Scientist: What is the target?

Colleague: The SUKH-4 immunity protein of a toxin-antitoxin system from Streptosporangiaceae, possibly one domain of it.

Scientist: The target sequence is MIDYYRDFFERHQWLEHGLSWTVVQPLNEEITVDDLLRRLNGGLAPEQRVMEYPREEAGEEDRPVLLVSGGEGTWGFLELTCGFGLSDRVLTALSTESRVWMVTWHFNGGYTILYAAAGEIRARMRDFIFTEHVFEEGDPSILAGFRAMLDALAPEDYRGKRGAAFAFIEAATGMDLDSELPDVEDAPVVILDNPAA

Our 82-residue minibinder starts as SRRERILDVLIFLRMILKAMSKAGDGKVEELLRKVRLAIRDVESVEKEELEEIIEKGEELMKKYGFNPEIFSKKGYAVLEEL

The two are predicted to dock like this:
């Protein structure tokens, strides 16, 4: 699993500079992707449009631009523009009757992985790329498996540590990040209202 | 590929410049505009233009307290291969 994501980041090196990946598993069959999009966007349906070249075009938008993946009870949202992630307010709203995982980092660090459920952020690990400086909060049992993965990697294996976060979320949810998703042309994108941006 | 290597550098700098744009610095805005245009037409980006972009990016990062080391390493490695 980690090796799949090493190959992913070798292919998509530009995402190592910043990204946010959020995986949501509704616990109620009646929660649709449109419901999740409204939760992501402060209660209002976000703008949706087609981008010919999302990698090149998303950064022209000042608001967060998402690619959507998944279906059948598990949805993934890849944010392309900044990597600052979703606010705690949005994460708690998203986690109402849903399990939520997010991994995010930006060009200046901020490597964070978290789990939210039942309207609360249940566990969060910050600065996970620097194992000796990791800051954890919440229930330590939730991220124990991820910490074990990090401890098994060489300290300077930054691509491995980025990949471990995605492999851990995949193990927890069954949702992988498709290596083709960042390259989709004429892609439907979701644009969130400010300034969660 | 040449295209992919140049894009990687430009997208990295675009992210950094967008974070700086809160400062209202005209030099930041001008470089951001140039980088956005270069991303739209990567095939026409010459080595000398890329070098100038990298150097201006470094200068602005130092001015605003961002460490340019990772960006500079990546940028100059790409320039060397061109």

Where does it sit?

Colleague: Against target W14 and H17, the largely acidic stretch from R55 to D62, and loops carrying C82 and F107. All structures and binding changes here are computed, not measured.

Scientist: Would you expect M15F, in the binder's first helix, to destabilise the complex?

Colleague: Yes, it is likely destabilised. Methionine lies against target H17 and G18, while the variant has no reliable pose. The rigid ring may fit poorly in these surroundings.

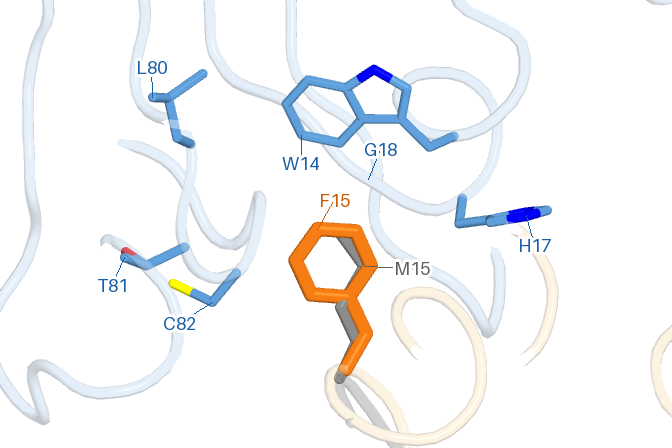
M15F near target H17 and G18, with the old side chain gray, the new orange and target residues blue. These views use one predicted model apiece and draw its polar contacts as dashes; the text follows the consensus of the predictions, so the two can differ.

Scientist: Where does M15R land relative to the parent sequence, our best so far?

Colleague: Far below it in the predictions, with no convincing placement. A charge probably suits methionine's partly nonpolar niche badly.

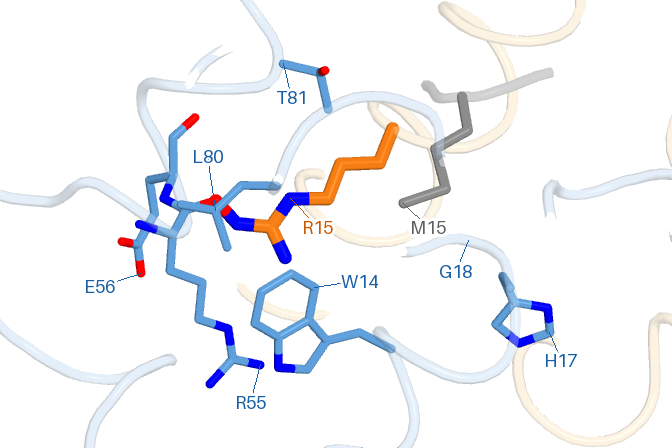
M15R near target W14, H17 and G18.

Scientist: Does D8N+I16V+R40E+E46D bind less well?

Colleague: Yes, far less well, as modelled. In the parent, D8 hydrogen-bonds to target H17, I16 touches F107, R40 pairs with E60, and E46 has no steady partner. The variant's pose is uncertain, and no single substitution can be blamed.

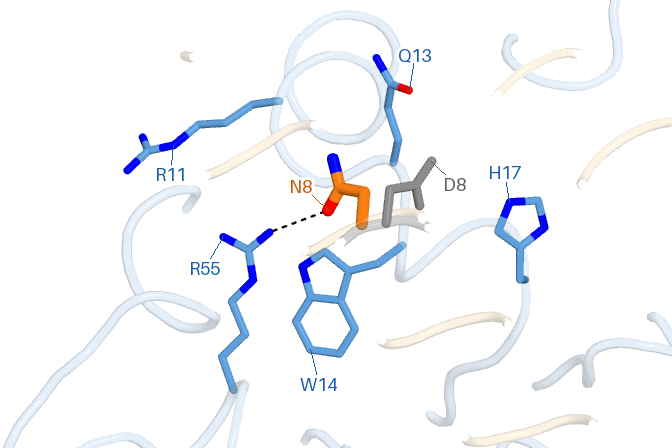
D8N near target W14, H17 and R55.

Scientist: Would K74N, in helix 4, destabilise the complex?

Colleague: Yes, likely by a lot. Lysine rests on target H17, and the variant finds no dependable pose. Asparagine may be too short to reach.

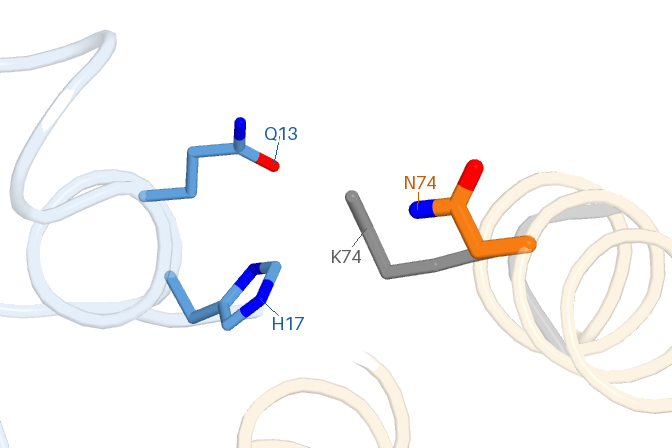
K74N laid onto the parent's pose, near target Q13 and H17.

Scientist: Where does R14M, in helix 1, land?

Colleague: On par, by prediction. Methionine keeps the contact with target G59 but drops arginine's hydrogen bonds to the R55 and E56 backbone, which seem dispensable. The parent stays.

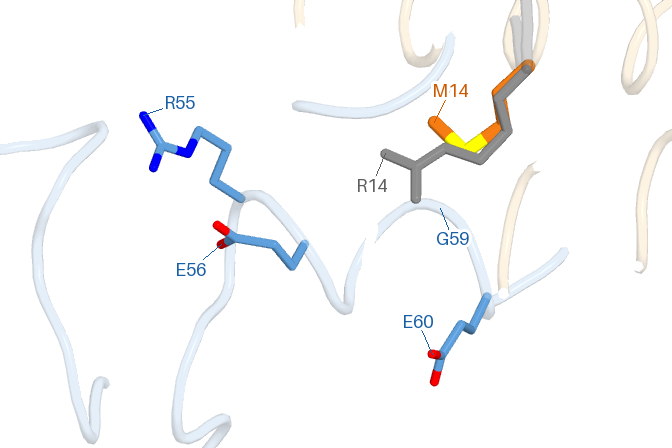
R14M near target R55, E56 and G59.

Scientist: Does M15Q bind less well?

Colleague: Yes, predicted binding is weaker and the pose unclear. Glutamine is about methionine's size, so its polarity may be the trouble beside target H17 and G18.

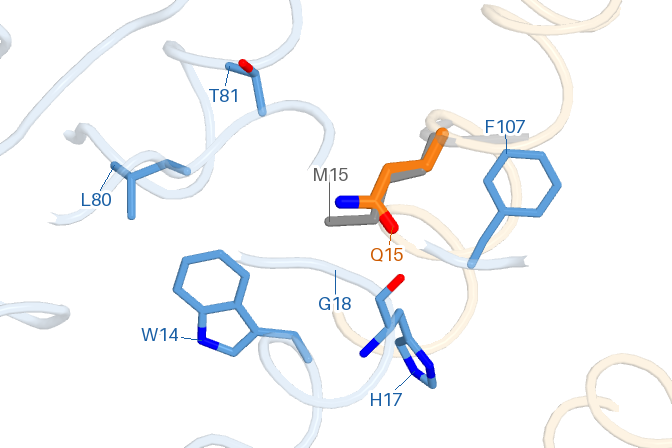
M15Q near target W14, H17 and G18.

Scientist: Would K74E destabilise the complex?

Colleague: No, it is likely stabilised, and this becomes the parent sequence. Glutamate hydrogen-bonds to target H17, where lysine only leaned. Binder L7 and D8 also gain contacts with target R55. Glutamate's reach and charge may supply what asparagine lacks.

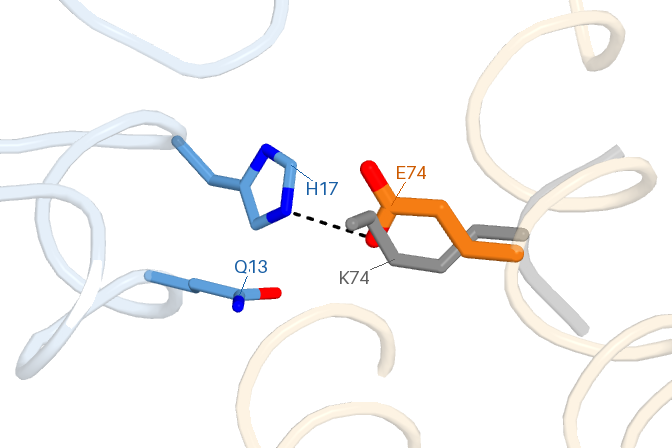
K74E near target Q13 and H17.

Scientist: Where does I39K, in helix 2, land?

Colleague: Far below the parent, computationally, without a settled pose. Isoleucine presses against target E56. Lysine might seem a natural partner for that acid, but branched, nonpolar packing apparently matters more.

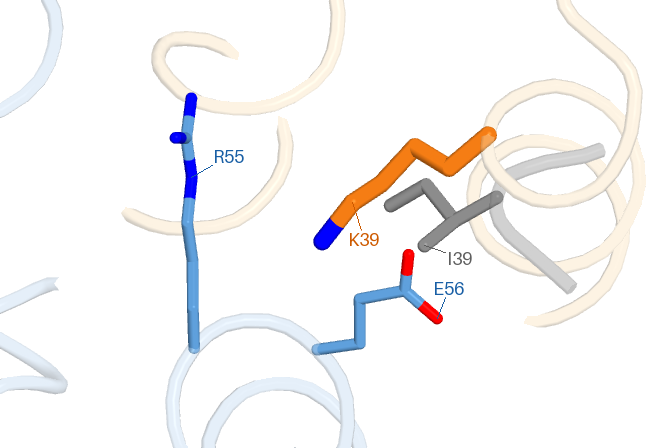
I39K near target R55 and E56.

Scientist: Does L7Q, in helix 1, bind less well?

Colleague: Yes, weaker binding is expected. Leucine's packing against target R55 and E56 gives way to a hydrogen bond with E56, and binder E4 loses its salt bridge to R55. The new bond probably cannot repay those losses.

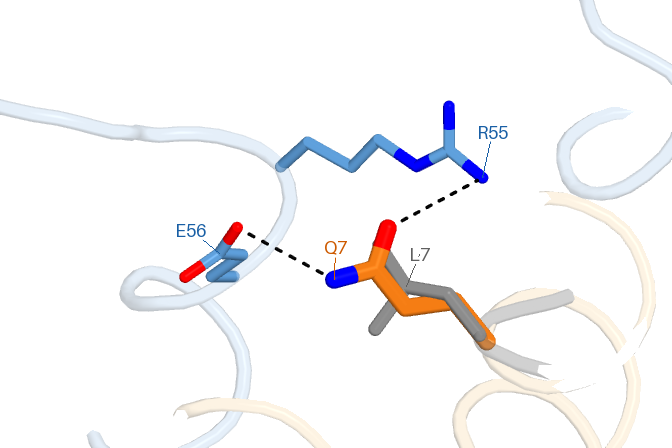
L7Q near target R55 and E56.

Scientist: Would R36L, in helix 2, destabilise the complex?

Colleague: No, it is likely stabilised, so we carry it forward. Leucine still touches target E60 but gives up the salt bridge to D62, and binder L7 and D8 lose hold of target R55. Binder M15 gains contact with G18, but the contacts don't readily explain the improvement.

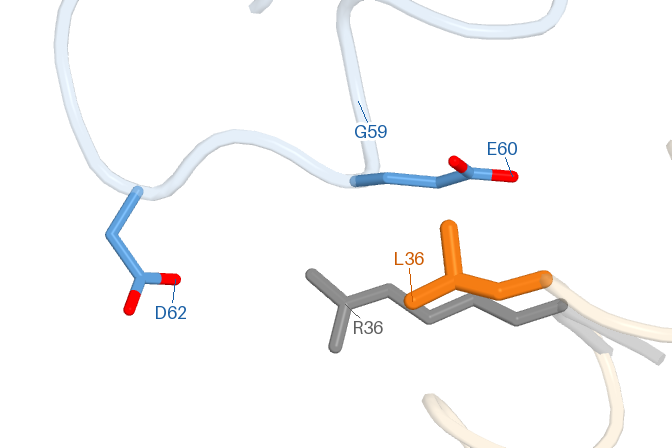
R36L near target G59, E60 and D62.

Scientist: Where does F12E, in helix 1, land?

Colleague: Far below the parent in the model, with no trustworthy pose. The ring lies against target H17, and a small, charged carboxylate presumably cannot replace that broad surface.

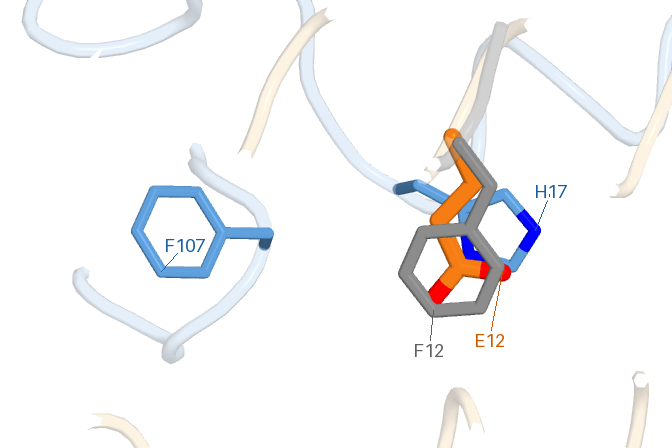
F12E near target H17 and F107.

Scientist: Does K18R, in the same helix, bind less well?

Colleague: Yes, far less well by prediction. Lysine hydrogen-bonds to the backbone of target G59 and E61 and touches C82. Arginine bonds to the G59 and E60 backbone and adds a salt bridge with D62, but leaves E61 and C82. Lysine's exact fit may count for more than charge alone.

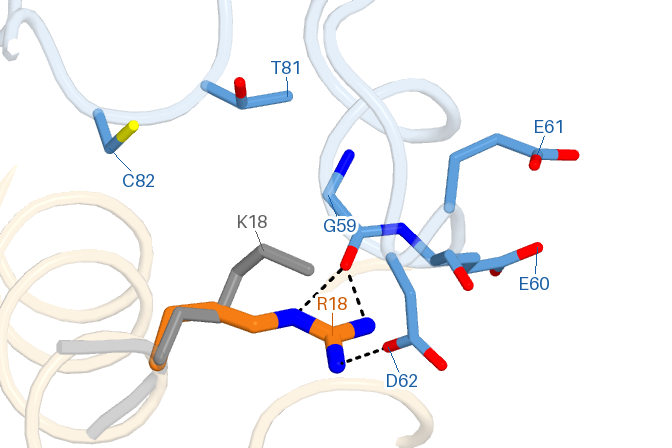
K18R near target G59, E60, E61, D62 and C82.

Scientist: Would E46S destabilise the complex?

Colleague: No, stability likely stays the same. Neither side chain in this binder loop holds a steady target contact. We keep the parent.

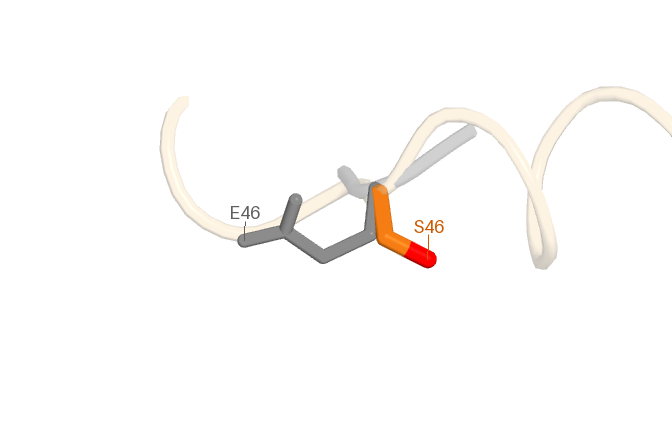
E46S, with no target residue close enough to draw.

Scientist: Where does K18D land?

Colleague: Far below the parent, as computed, and its pose is unresolved. Aspartate is short, cannot donate lysine's hydrogen bonds, and is probably repelled by the target's acidic loop.

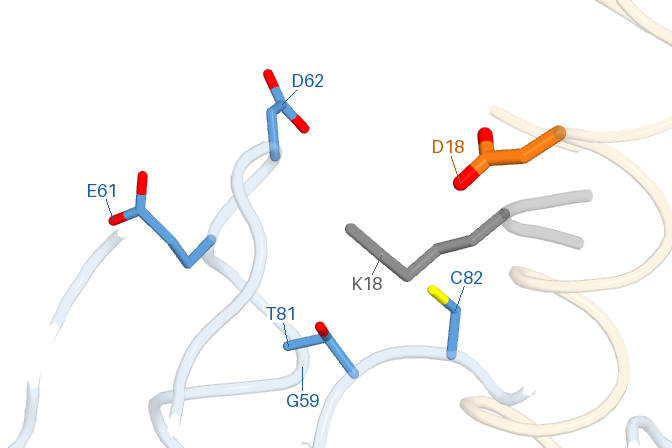
K18D near target G59, E61 and D62.

Scientist: Does R40E alone bind less well?

Colleague: Yes, predicted binding falls sharply, with no firm pose. From helix 2, arginine forms salt bridges with target E57 and E60, so reversing its charge likely turns attraction into repulsion. It may also have contributed to the drop in the earlier combined round.

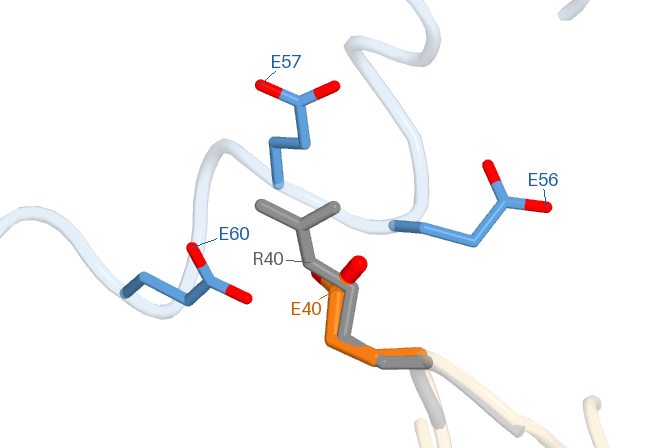
R40E laid onto the parent's pose, near target E56, E57 and E60.

Scientist: Would E4D+R14Q+M15F+A19E, all in helix 1, destabilise the complex?

Colleague: No, it is likely stabilised, giving a new parent sequence. D4 keeps the salt bridge to target R55. Q14 touches G59 without arginine's backbone bonds. F15 retains target W14 and H17, loses G18 and adds C82 and F107, while E19 keeps F107 but loses F84. Binder R5 and D8 also pick up target Q13.

M15F alone fared worse in an earlier parent, so its effect seems to depend on its surroundings. No one substitution can take the credit.

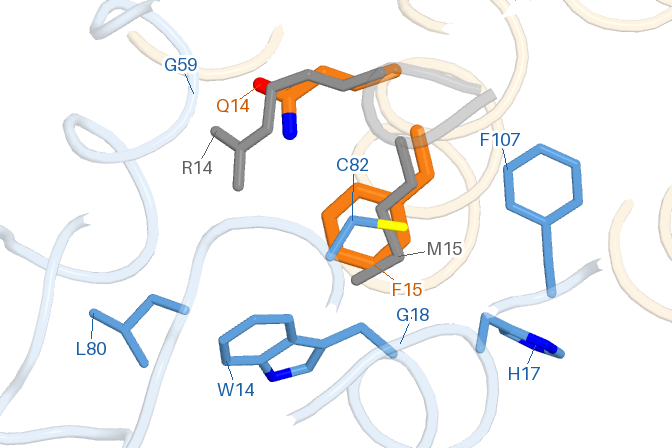
M15F and R14Q near target W14, H17, G59, C82 and F107.

Scientist: Where does R5M+F12L+Q14G+I16K land?

Colleague: Far below the parent, by prediction, and without a clear pose. In the parent, R5 hydrogen-bonds to target Q13, F12 meets H17 and F107, Q14 touches G59, and I16 meets F107. Glycine may also loosen the helix, but these effects cannot be separated.

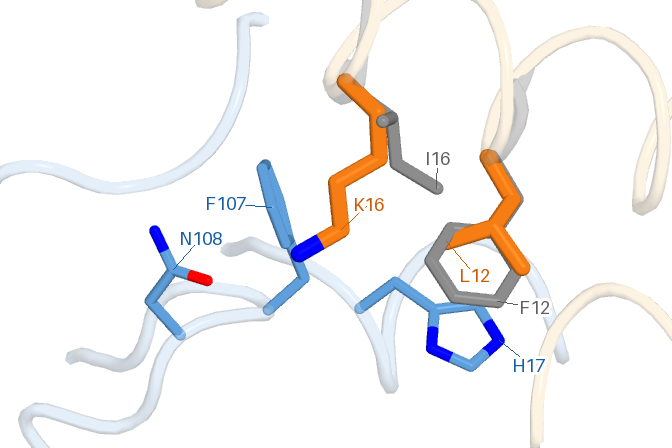
F12L and I16K laid onto the parent's pose, near target H17, F107 and N108.

Scientist: Does F12T bind less well?

Colleague: Yes, far less well in the model, which cannot place it reliably. Threonine is probably too small to span target H17 and F107. As with glutamate, losing the ring looks costly.

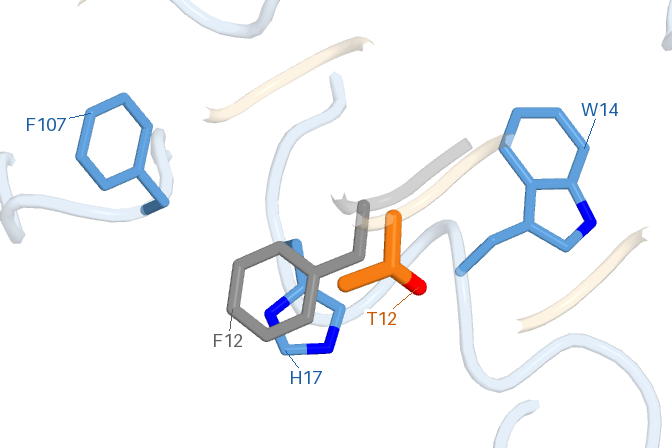
F12T near target W14, H17 and F107.

Scientist: Which design is best overall?

Colleague: The one carrying K74E, R36L and E4D+R14Q+M15F+A19E. It is predicted to bind far better than the start, with a confidently modelled interface.

Its sequence is SRRDRILDVLIFLQFILKEMSKAGDGKVEELLRKVLLAIRDVESVEKEELEEIIEKGEELMKKYGFNPEIFSKEGYAVLEEL

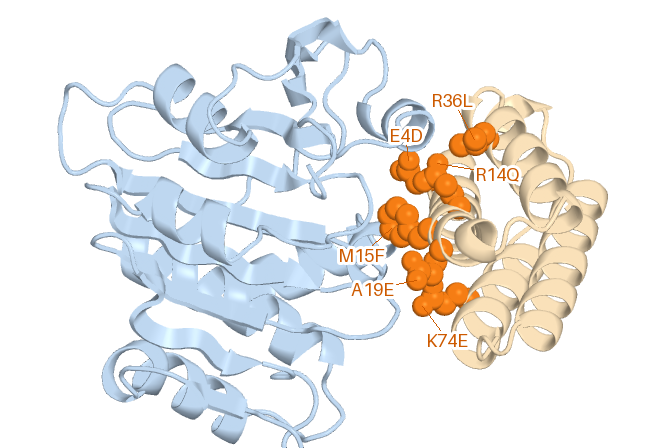
The final complex, with the target pale blue, the binder pale orange and side chains that differ from the start as orange spheres.

Scientist: So what does this target want from a binder?

Colleague: The predictions favor a nonpolar helix face against target W14, H17 and F107, with phenylalanine at binder position 12 and methionine or, in the right company, phenylalanine at 15. Binder I11 and I16 line that face too, though neither is tested alone. Binder L7 and I39 suit packing against target E56, and leucine is preferred to arginine at 36.

They also favor precisely placed charges: lysine at 18 for the backbone of target G59 and E61, arginine at 40 for E60, and glutamate at 74 for H17. Binder positions 14 and 46 look more tolerant.

They argue against polar replacements at 7, 12, 15 and 39, acids at 18 or 40, asparagine at 74, and even the conservative swap of lysine for arginine at 18.